Interviewer: The target is an NHL repeat-containing protein from Bdelloidea.

Target sequence: MDQNGSLYVVDNEKHEVRQYRRGEFQGTVVVGGNGRGNRLDQLDGPTYVFIDRDQSVYVSDYLIPRVIKWIEGATQGIVVAGGQGGGNGLTQLSYPYGVVVDQVGTVYVVDSGNDRIMRWPKGATQGNVIVGGNGRGGESNQLDWPHGLSFDRHGNLYVVDQYNHRVQKFNIVSNA

Starting binder: MRRTQNVVHGELRIEDLPEGGEAEILEPFPDDPSLSITLVSLPDEDDPDKRVTGQILTDEDGVFVPDSSYESSN

Modelled complex:
């Protein structure tokens, strides 16, 4: 139990994620660390990270853009969202920030540059817009450069709507 | 400038930070004042004149709230 306590540090200038386990002096690069780039062993401007129960690390790879998953001990990742160039299509992202993953492997990503939250079921080739995507703005169905997201224990999604200076709560209904 | 996120997974306390790591409790978290916004600072592995910093929530016992980070929304 205690060996699972770790601090994960995203360094977008070194294009890596480092893990510091309890009691370790030096960190271990667990994602990227092979120079900036679009290869599966590289990152380009990583921003946000999520760690699942199996200690897989999901990274919002901001400049590619994509969400990439590295299972523990891997030397390269698997694209789980985006990766089809920047844009507002359902296979694309623009400047992704926050990422969370549910227990069945569905990826929820803040697609900040498109002012929307995307849901990517495990294995899907495209995502769905579940929040926003109605133009940048302050209306209740709009977002303005959102950053973070999280779930509470009841399955409600909280979105940090950064430039509207608010947090919005959504009751998410699965419709994959 | 892009924002980044530092995250604790599993159980970790402020005293468990690596050598040279520092934590400074800044202020109570507005949405739950039993939590504190805590600035974590670690030595940069490649440049002794630099530090890597991030904000993470801690509880009243100095335990990092897992799978969370905090950035000001203003």
């Amino acid at each position: 139990m205690d060996q699972n306590g770790s601090l994960y540090v995203v360094d977008n200038e070194k294009h890596e994620v480092r893990q510091y386990r309890r009691g370790e002096f030096q960190g271990t690069v667990v994602v990227g660390g092979n120079g900036r780039g679009n290869r599966l062993d590289q990152l380009d401007g990583p921003t946000y990270v999520f760690i699942d129960r199996d200690q897989s690390v999901y990274v919002s790879d901001y400049l590619i853009p994509r969400v990439i998953k590295w299972i523990e001990g891997a030397t390269q990742g698997i694209v789980v969202a985006g990766g089809q160039g920047g844009g507002n299509g359902l296979t694309q992202l623009s400047y992704p920030y926050g990422v969370v993953v549910d227990q069945v492997g569905t990826v929820y990503v803040v697609d900040s540059g498109n002012d929307r939250i995307m849901r990517w079921p495990k294995g899907a080739t495209q995502g769905n817009v579940i929040v926003g995507g109605n133009g940048r703005g302050g209306e209740s169905n709009q977002l303005d450069w959102p950053h973070g997201l999280s779930f509470d224990r009841h399955g409600n999604l909280y979105v940090v709507d950064q430039y509207n200076h608010r947090v919005q709560k959504f009751n998410i209904v699965s419709n994959a | 400038m892009r924002r980044t996120q530092n995250v604790v997974h599993g159980e970790l306390r402020i005293e468990d930070l690596p050598e040279g790591g520092e934590a400074e409790i800044l202020e109570p978290f507005p949405d739950d004042p039993s939590l504190s916004i805590t600035l974590v600072s670690l030595p940069d592995e490649d440049d002794p004149d630099k530090r890597v910093t991030g904000q993470i929530l801690t509880d009243e016992d100095g335990v990092f709230v897992p799978d969370s980070s905090y950035e000001s929304s203003n």

Designer: All structures and effects on binding here are computed, not measured.

Interviewer: The first variant makes two changes to the binder, Q5L and H9K. What do the old residues touch?

Designer: Both lie in the binder's first strand. Gln5 pairs backbones with target Thr47, rests against Tyr48 and hydrogen-bonds to the Val49 backbone. His9 pairs with target Ser6 and touches Tyr8 and Ile51. Predicted binding is weaker, so the start remains the parent sequence. Lys9 keeps those contacts and adds a bond to target Asp52, but Leu5 touches only target Val9, suggesting a disturbed strand.

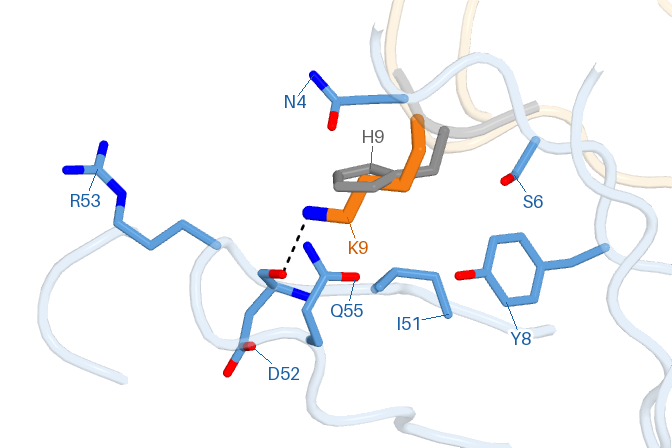
H9K near target Ser6, Tyr8, Ile51 and Asp52, with the old side chain gray, the new one orange and target residues blue. Throughout, dashed lines are the polar contacts of just the one model drawn; some don't hold up in repeat predictions, and the text doesn't count them.

Interviewer: What about H9K with E11P, where a loop glutamate's backbone bonds to target Arg22?

Designer: The prediction is about level, and neither change is kept. Lys9 preserves the strand pairing, and Pro11 pairs with target Gly5, perhaps trading one backbone bond for another.

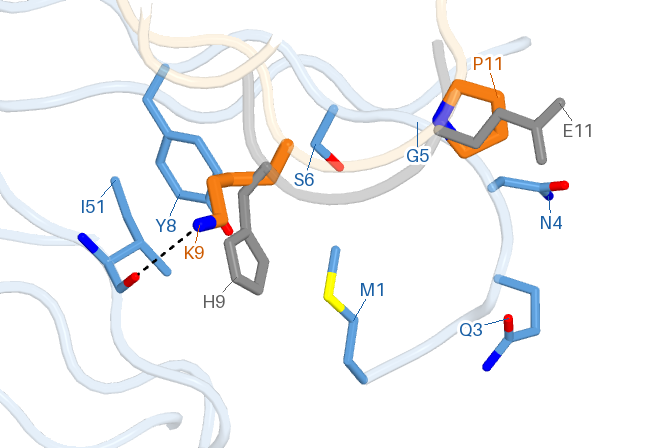
H9K and E11P beside target Gly5, Ser6, Tyr8 and Ile51.

Interviewer: G10Y replaces a loop glycine that grazes target Asn4 and Gly5. How does it fare?

Designer: It is strongly disfavored by the calculation. No reliable binding arrangement emerges, so I can only infer that this spot needs glycine's small size or flexibility.

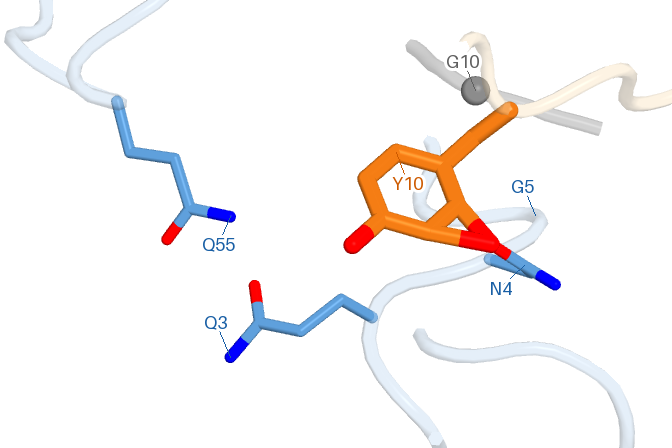
G10Y near target Asn4, Gly5 and Gln55.

Interviewer: And Q5L with D67N?

Designer: Gln5 lies along target Thr47 to Val49, while the binder's loop residue Asp67 hardly reaches target Ile51. This variant comes out ahead in the prediction and becomes the parent sequence. Leu5 pairs backbones with target Val10 and packs against it and Tyr48, while binder Arg3 pairs with target Asn12. Asn67 meets target Phe50 and bonds to the Ile51 backbone. Leucine plausibly suits the nonpolar patch, and asparagine can donate a hydrogen bond where aspartate cannot, but neither earns the credit alone.

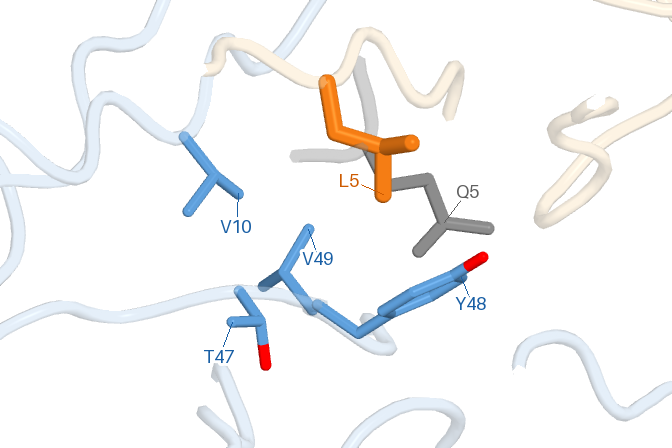
Q5L among target Val10, Thr47, Tyr48 and Val49.

Interviewer: What happens with E11P and E45A?

Designer: Glu11 bonds to target Arg22. Glu45, also in a loop, forms a salt bridge with target Arg18, hydrogen-bonds to Tyr20 and Gly27, and touches Gln26. The pair is predicted to bind worse. Pro11 keeps its bond, but Ala45 merely rests against target Arg18. Since E11P appeared in a neutral variant, the lost polar network is the likelier cause.

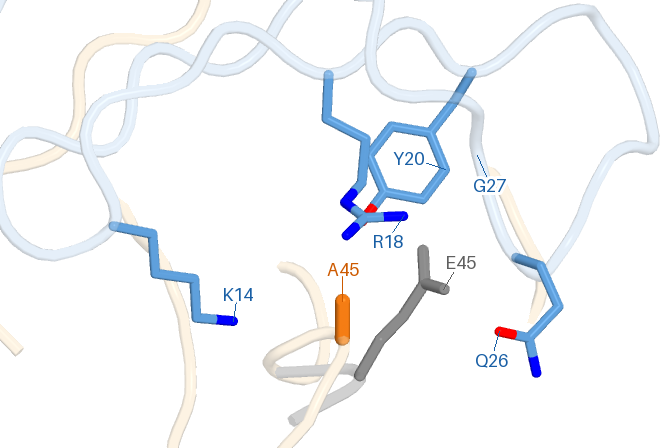
E45A facing target Arg18, Tyr20, Gln26 and Gly27.

Interviewer: D31S alters a loop aspartate that just brushes target Val167. Does it matter?

Designer: Predicted binding hardly moves, and the parent sequence stays. Ser31 finds no lasting partner, which suggests a peripheral position.

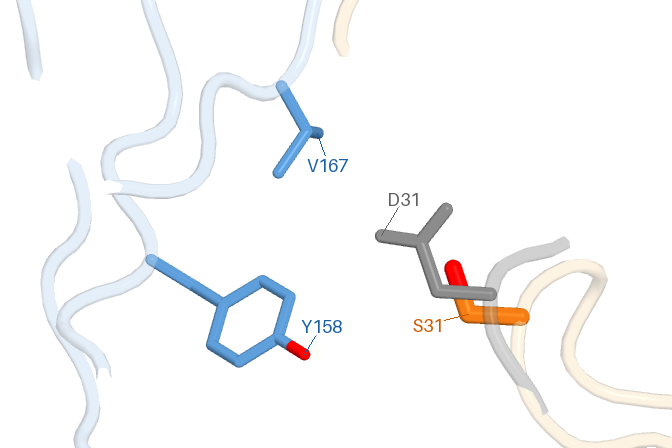
D31S near target Tyr158 and Val167.

Interviewer: How about R3N with L5Q?

Designer: Arg3 holds target Asn12 through its backbone, and Leu5 lies against target Val10 and Tyr48. The variant comes out behind in the prediction. Asn3 makes no stable contact, while Gln5 keeps the backbone pairing but shifts its packing from target Val10 to Thr47. Either loss could be responsible.

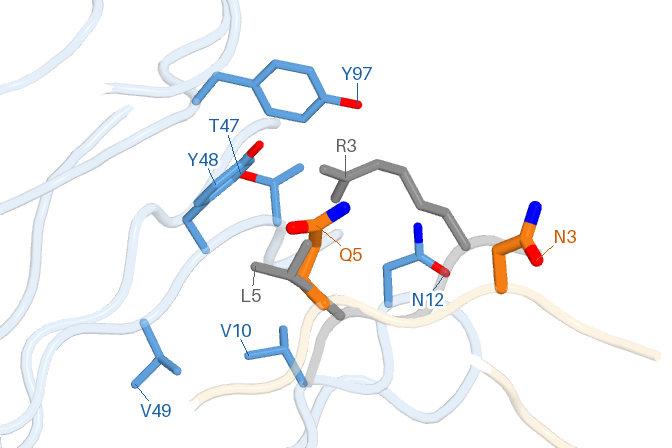
R3N and L5Q beside target Val10, Asn12, Thr47 and Tyr48.

Interviewer: Binder Val52, in the fourth strand, touches target Val9. What does V52N do?

Designer: The calculation shows no real preference, so valine stays. Asn52 touches the same residue, and apparently this contact need not be hydrophobic.

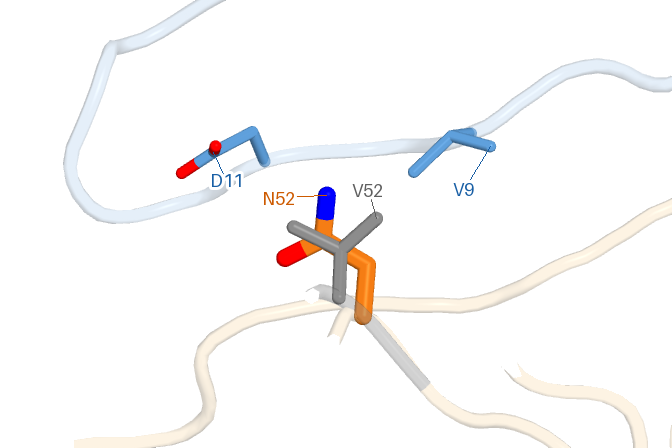
V52N next to target Val9 and Asp11.

Interviewer: And P18V, at a loop proline resting on target Tyr20?

Designer: Predicted binding weakens. Val18 still meets target Tyr20 and adds Glu24, so its own contacts don't explain the result. Proline's rigidity may help shape the loop.

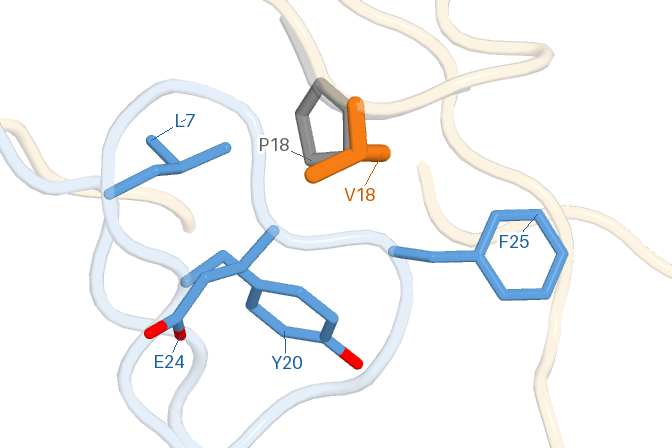
P18V near target Tyr20, Glu24 and Phe25.

Interviewer: In the first strand, Val8 sits against target Leu7. What comes of V8Y?

Designer: It is predicted to bind far worse. The tyrosine touches target Ser6 and Leu7, but binder Arg3, Thr4 and His9 each lose a contact. The bulky ring may unsettle the whole strand.

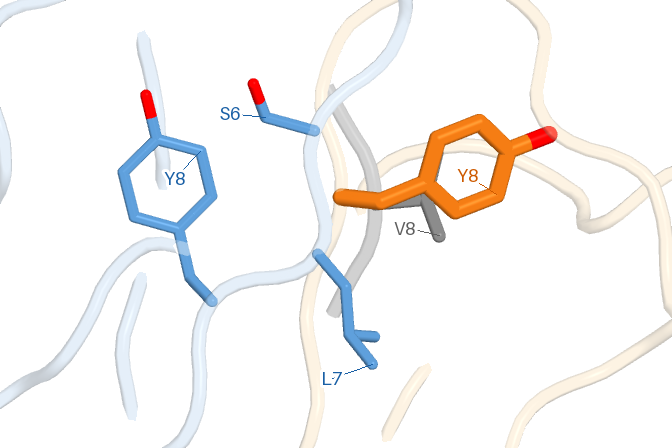
V8Y alongside target Ser6, Leu7 and Tyr8.

Interviewer: What about V8M at that same contact?

Designer: It is disfavored by the calculation, though less severely. Met8 pairs with target Tyr8 and touches Ile51, suggesting that the strand slips out of register. Both replacements fit a preference for compact, beta-branched valine.

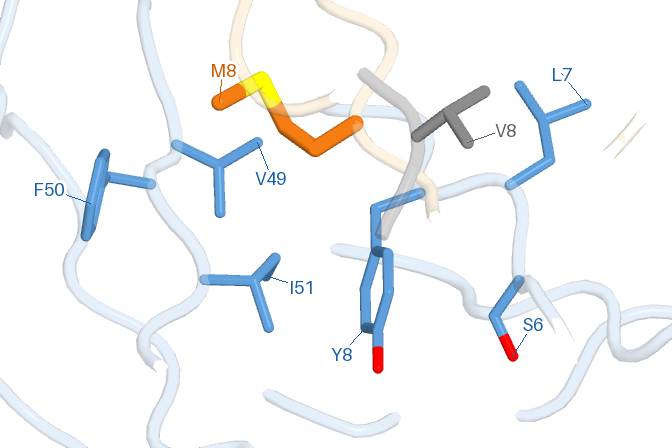
V8M with target Leu7, Tyr8 and Ile51.

Interviewer: How does R2K fare?

Designer: Arg2, in the binder's opening loop, forms a salt bridge with target Asp11 and contacts Glu13, though it sits near the positive Lys14. The variant falls behind in the prediction. Lys2 only skims target Asn12, so charge alone seems insufficient without arginine's reach and broad hydrogen-bonding group.

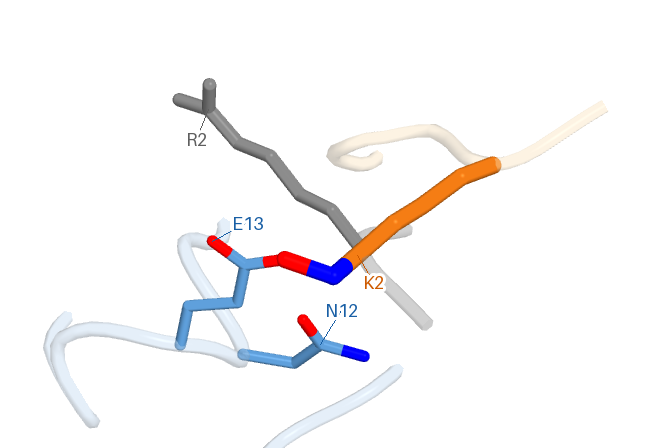
R2K near target Asn12 and Glu13, with the old binder laid onto the new pose.

Interviewer: Binder His9 now touches target Tyr8, Ile51 and Gln55. What does H9L give?

Designer: Weaker predicted binding. Leu9 keeps the backbone pairing and most of the packing but loses target Gln55. This partly polar site may prefer a side chain with a polar group.

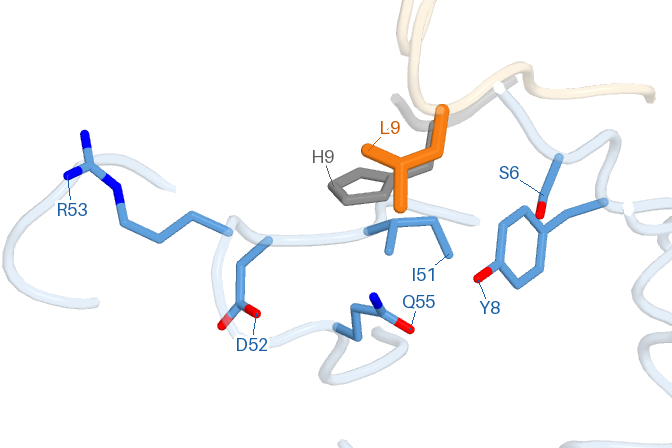
H9L among target Ser6, Tyr8, Ile51 and Gln55.

Interviewer: D16S and E45Y replace loop residues that form salt bridges with target Arg22 and Arg18, respectively. What follows?

Designer: The calculation disfavors the pair. Ser16 still touches target Arg22, and Tyr45 bonds to target Gln26, but both bridges vanish, as do the bonds to target Tyr20 and Gly27. These arginines probably favor acidic partners, although the two changes cannot be weighed separately.

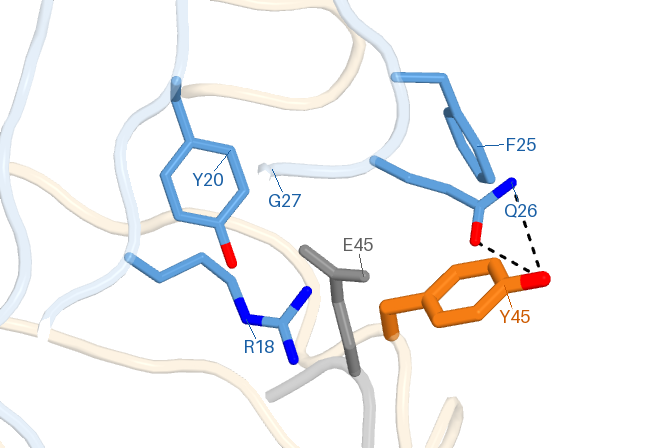
E45Y facing target Arg18, Tyr20, Gln26 and Gly27.

Interviewer: And N67F with S72N?

Designer: Asn67 contacts target Phe50 and Ile51, and the loop backbone at Ser72 bonds to target Gln162. This variant comes out far behind in the prediction, with no dependable placement on the target. Phenylalanine adds bulk and cannot make asparagine's hydrogen bond, but S72N may contribute too.

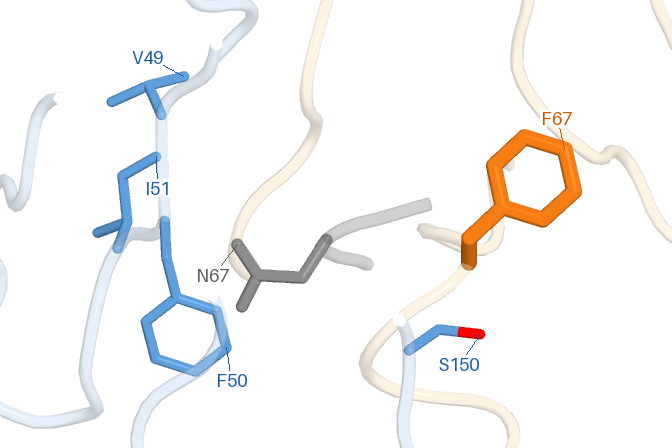
N67F near target Phe50 and Ile51, with the variant laid onto the earlier design's pose.

Interviewer: Asn6, in the first strand, lightly brushes target Leu7, Tyr8 and Val9. What about N6M?

Designer: Predicted binding is stronger, and N6M joins the parent sequence. Met6 settles against target Leu7 and Val9, while binder Val52 loses its contact there. A longer, nonpolar side chain likely covers this hydrophobic patch better than a short amide.

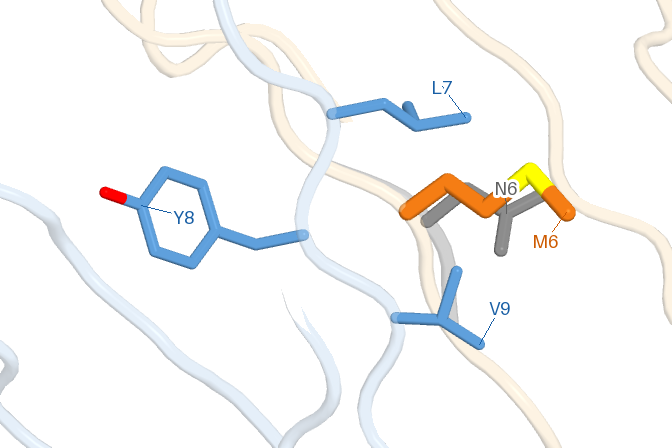
N6M beside target Leu7, Tyr8 and Val9.

Interviewer: What do V7Y and E71V do together?

Designer: Val7, in the same strand, pairs with target Tyr8 and touches Val49. The loop residue Glu71 hydrogen-bonds to target Tyr48 and His147. The prediction is essentially unchanged, and neither is kept. Tyr7 adds packing against target Tyr8, Phe50 and Ile51, while Val71 loses the hydrogen bonds, so gains and losses may cancel.

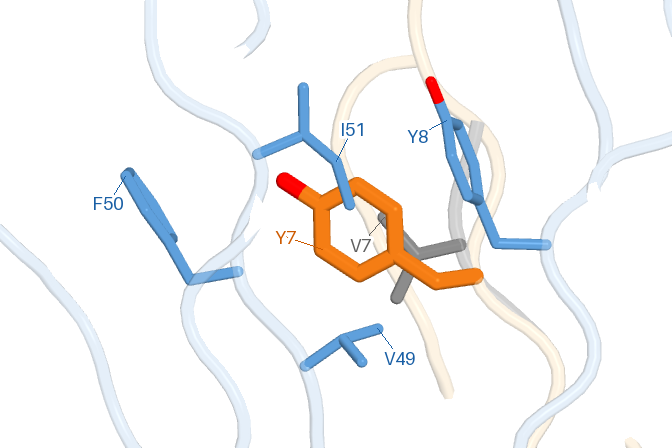
V7Y among target Tyr8, Val49, Phe50 and Ile51.

Interviewer: R2P and D46A replace loop residues forming salt bridges with target Asp11 and Lys14, respectively. What is the result?

Designer: Predicted binding is much weaker. Pro2 has no persistent contact, and Ala46 scarcely reaches target Lys14. Losing both bridges is a plausible cause, though proline may also distort the backbone.

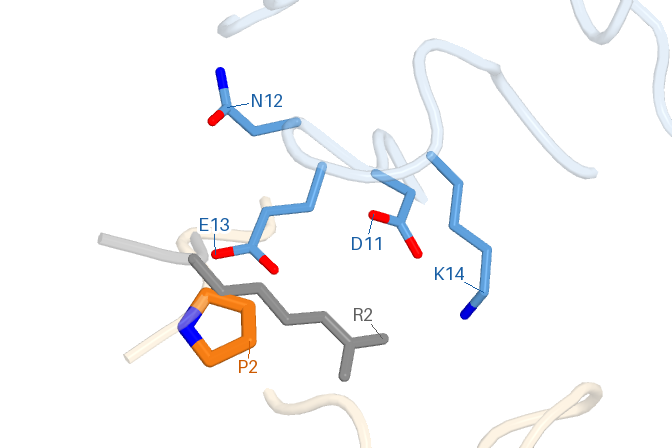
R2P near target Asp11, Asn12, Glu13 and Lys14.

Interviewer: Which design is best overall?

Designer: The one carrying Q5L, N6M and D67N. It is predicted to bind far better than the start, with a confidently modelled interface.

Its sequence: MRRTLMVVHGELRIEDLPEGGEAEILEPFPDDPSLSITLVSLPDEDDPDKRVTGQILTDEDGVFVPNSSYESSN

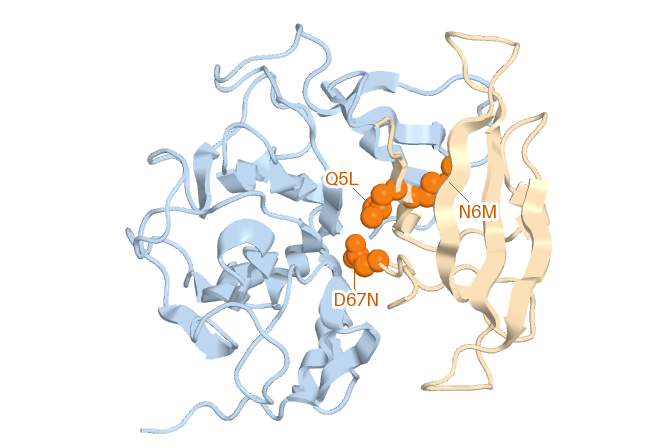
The whole final complex, with the target pale blue, the binder pale orange and side chains that differ from the start as orange spheres.

Interviewer: What does this target want from a binder?

Designer: The predictions favor a strand whose backbone pairs with target Ser6, Tyr8 and Val10. Along it, they favor nonpolar Leu5 and Met6, compact Val8 and polar His9, followed by Gly10.

Around that strand, they favor complementary charges: binder Arg2 against target Asp11, and binder Asp16, Glu45 and Asp46 against target Arg22, Arg18 and Lys14. Binder Pro18 suits target Tyr20, and binder Asn67 offers a hydrogen bond to the target's backbone. The evidence for Asn67 and the acidic residues comes only from paired changes.

Binder positions 31 and 52 appear tolerant. The calculation argues against aromatic bulk at positions 8 and 10, and possibly 67, and against stripping away the flanking salt bridges.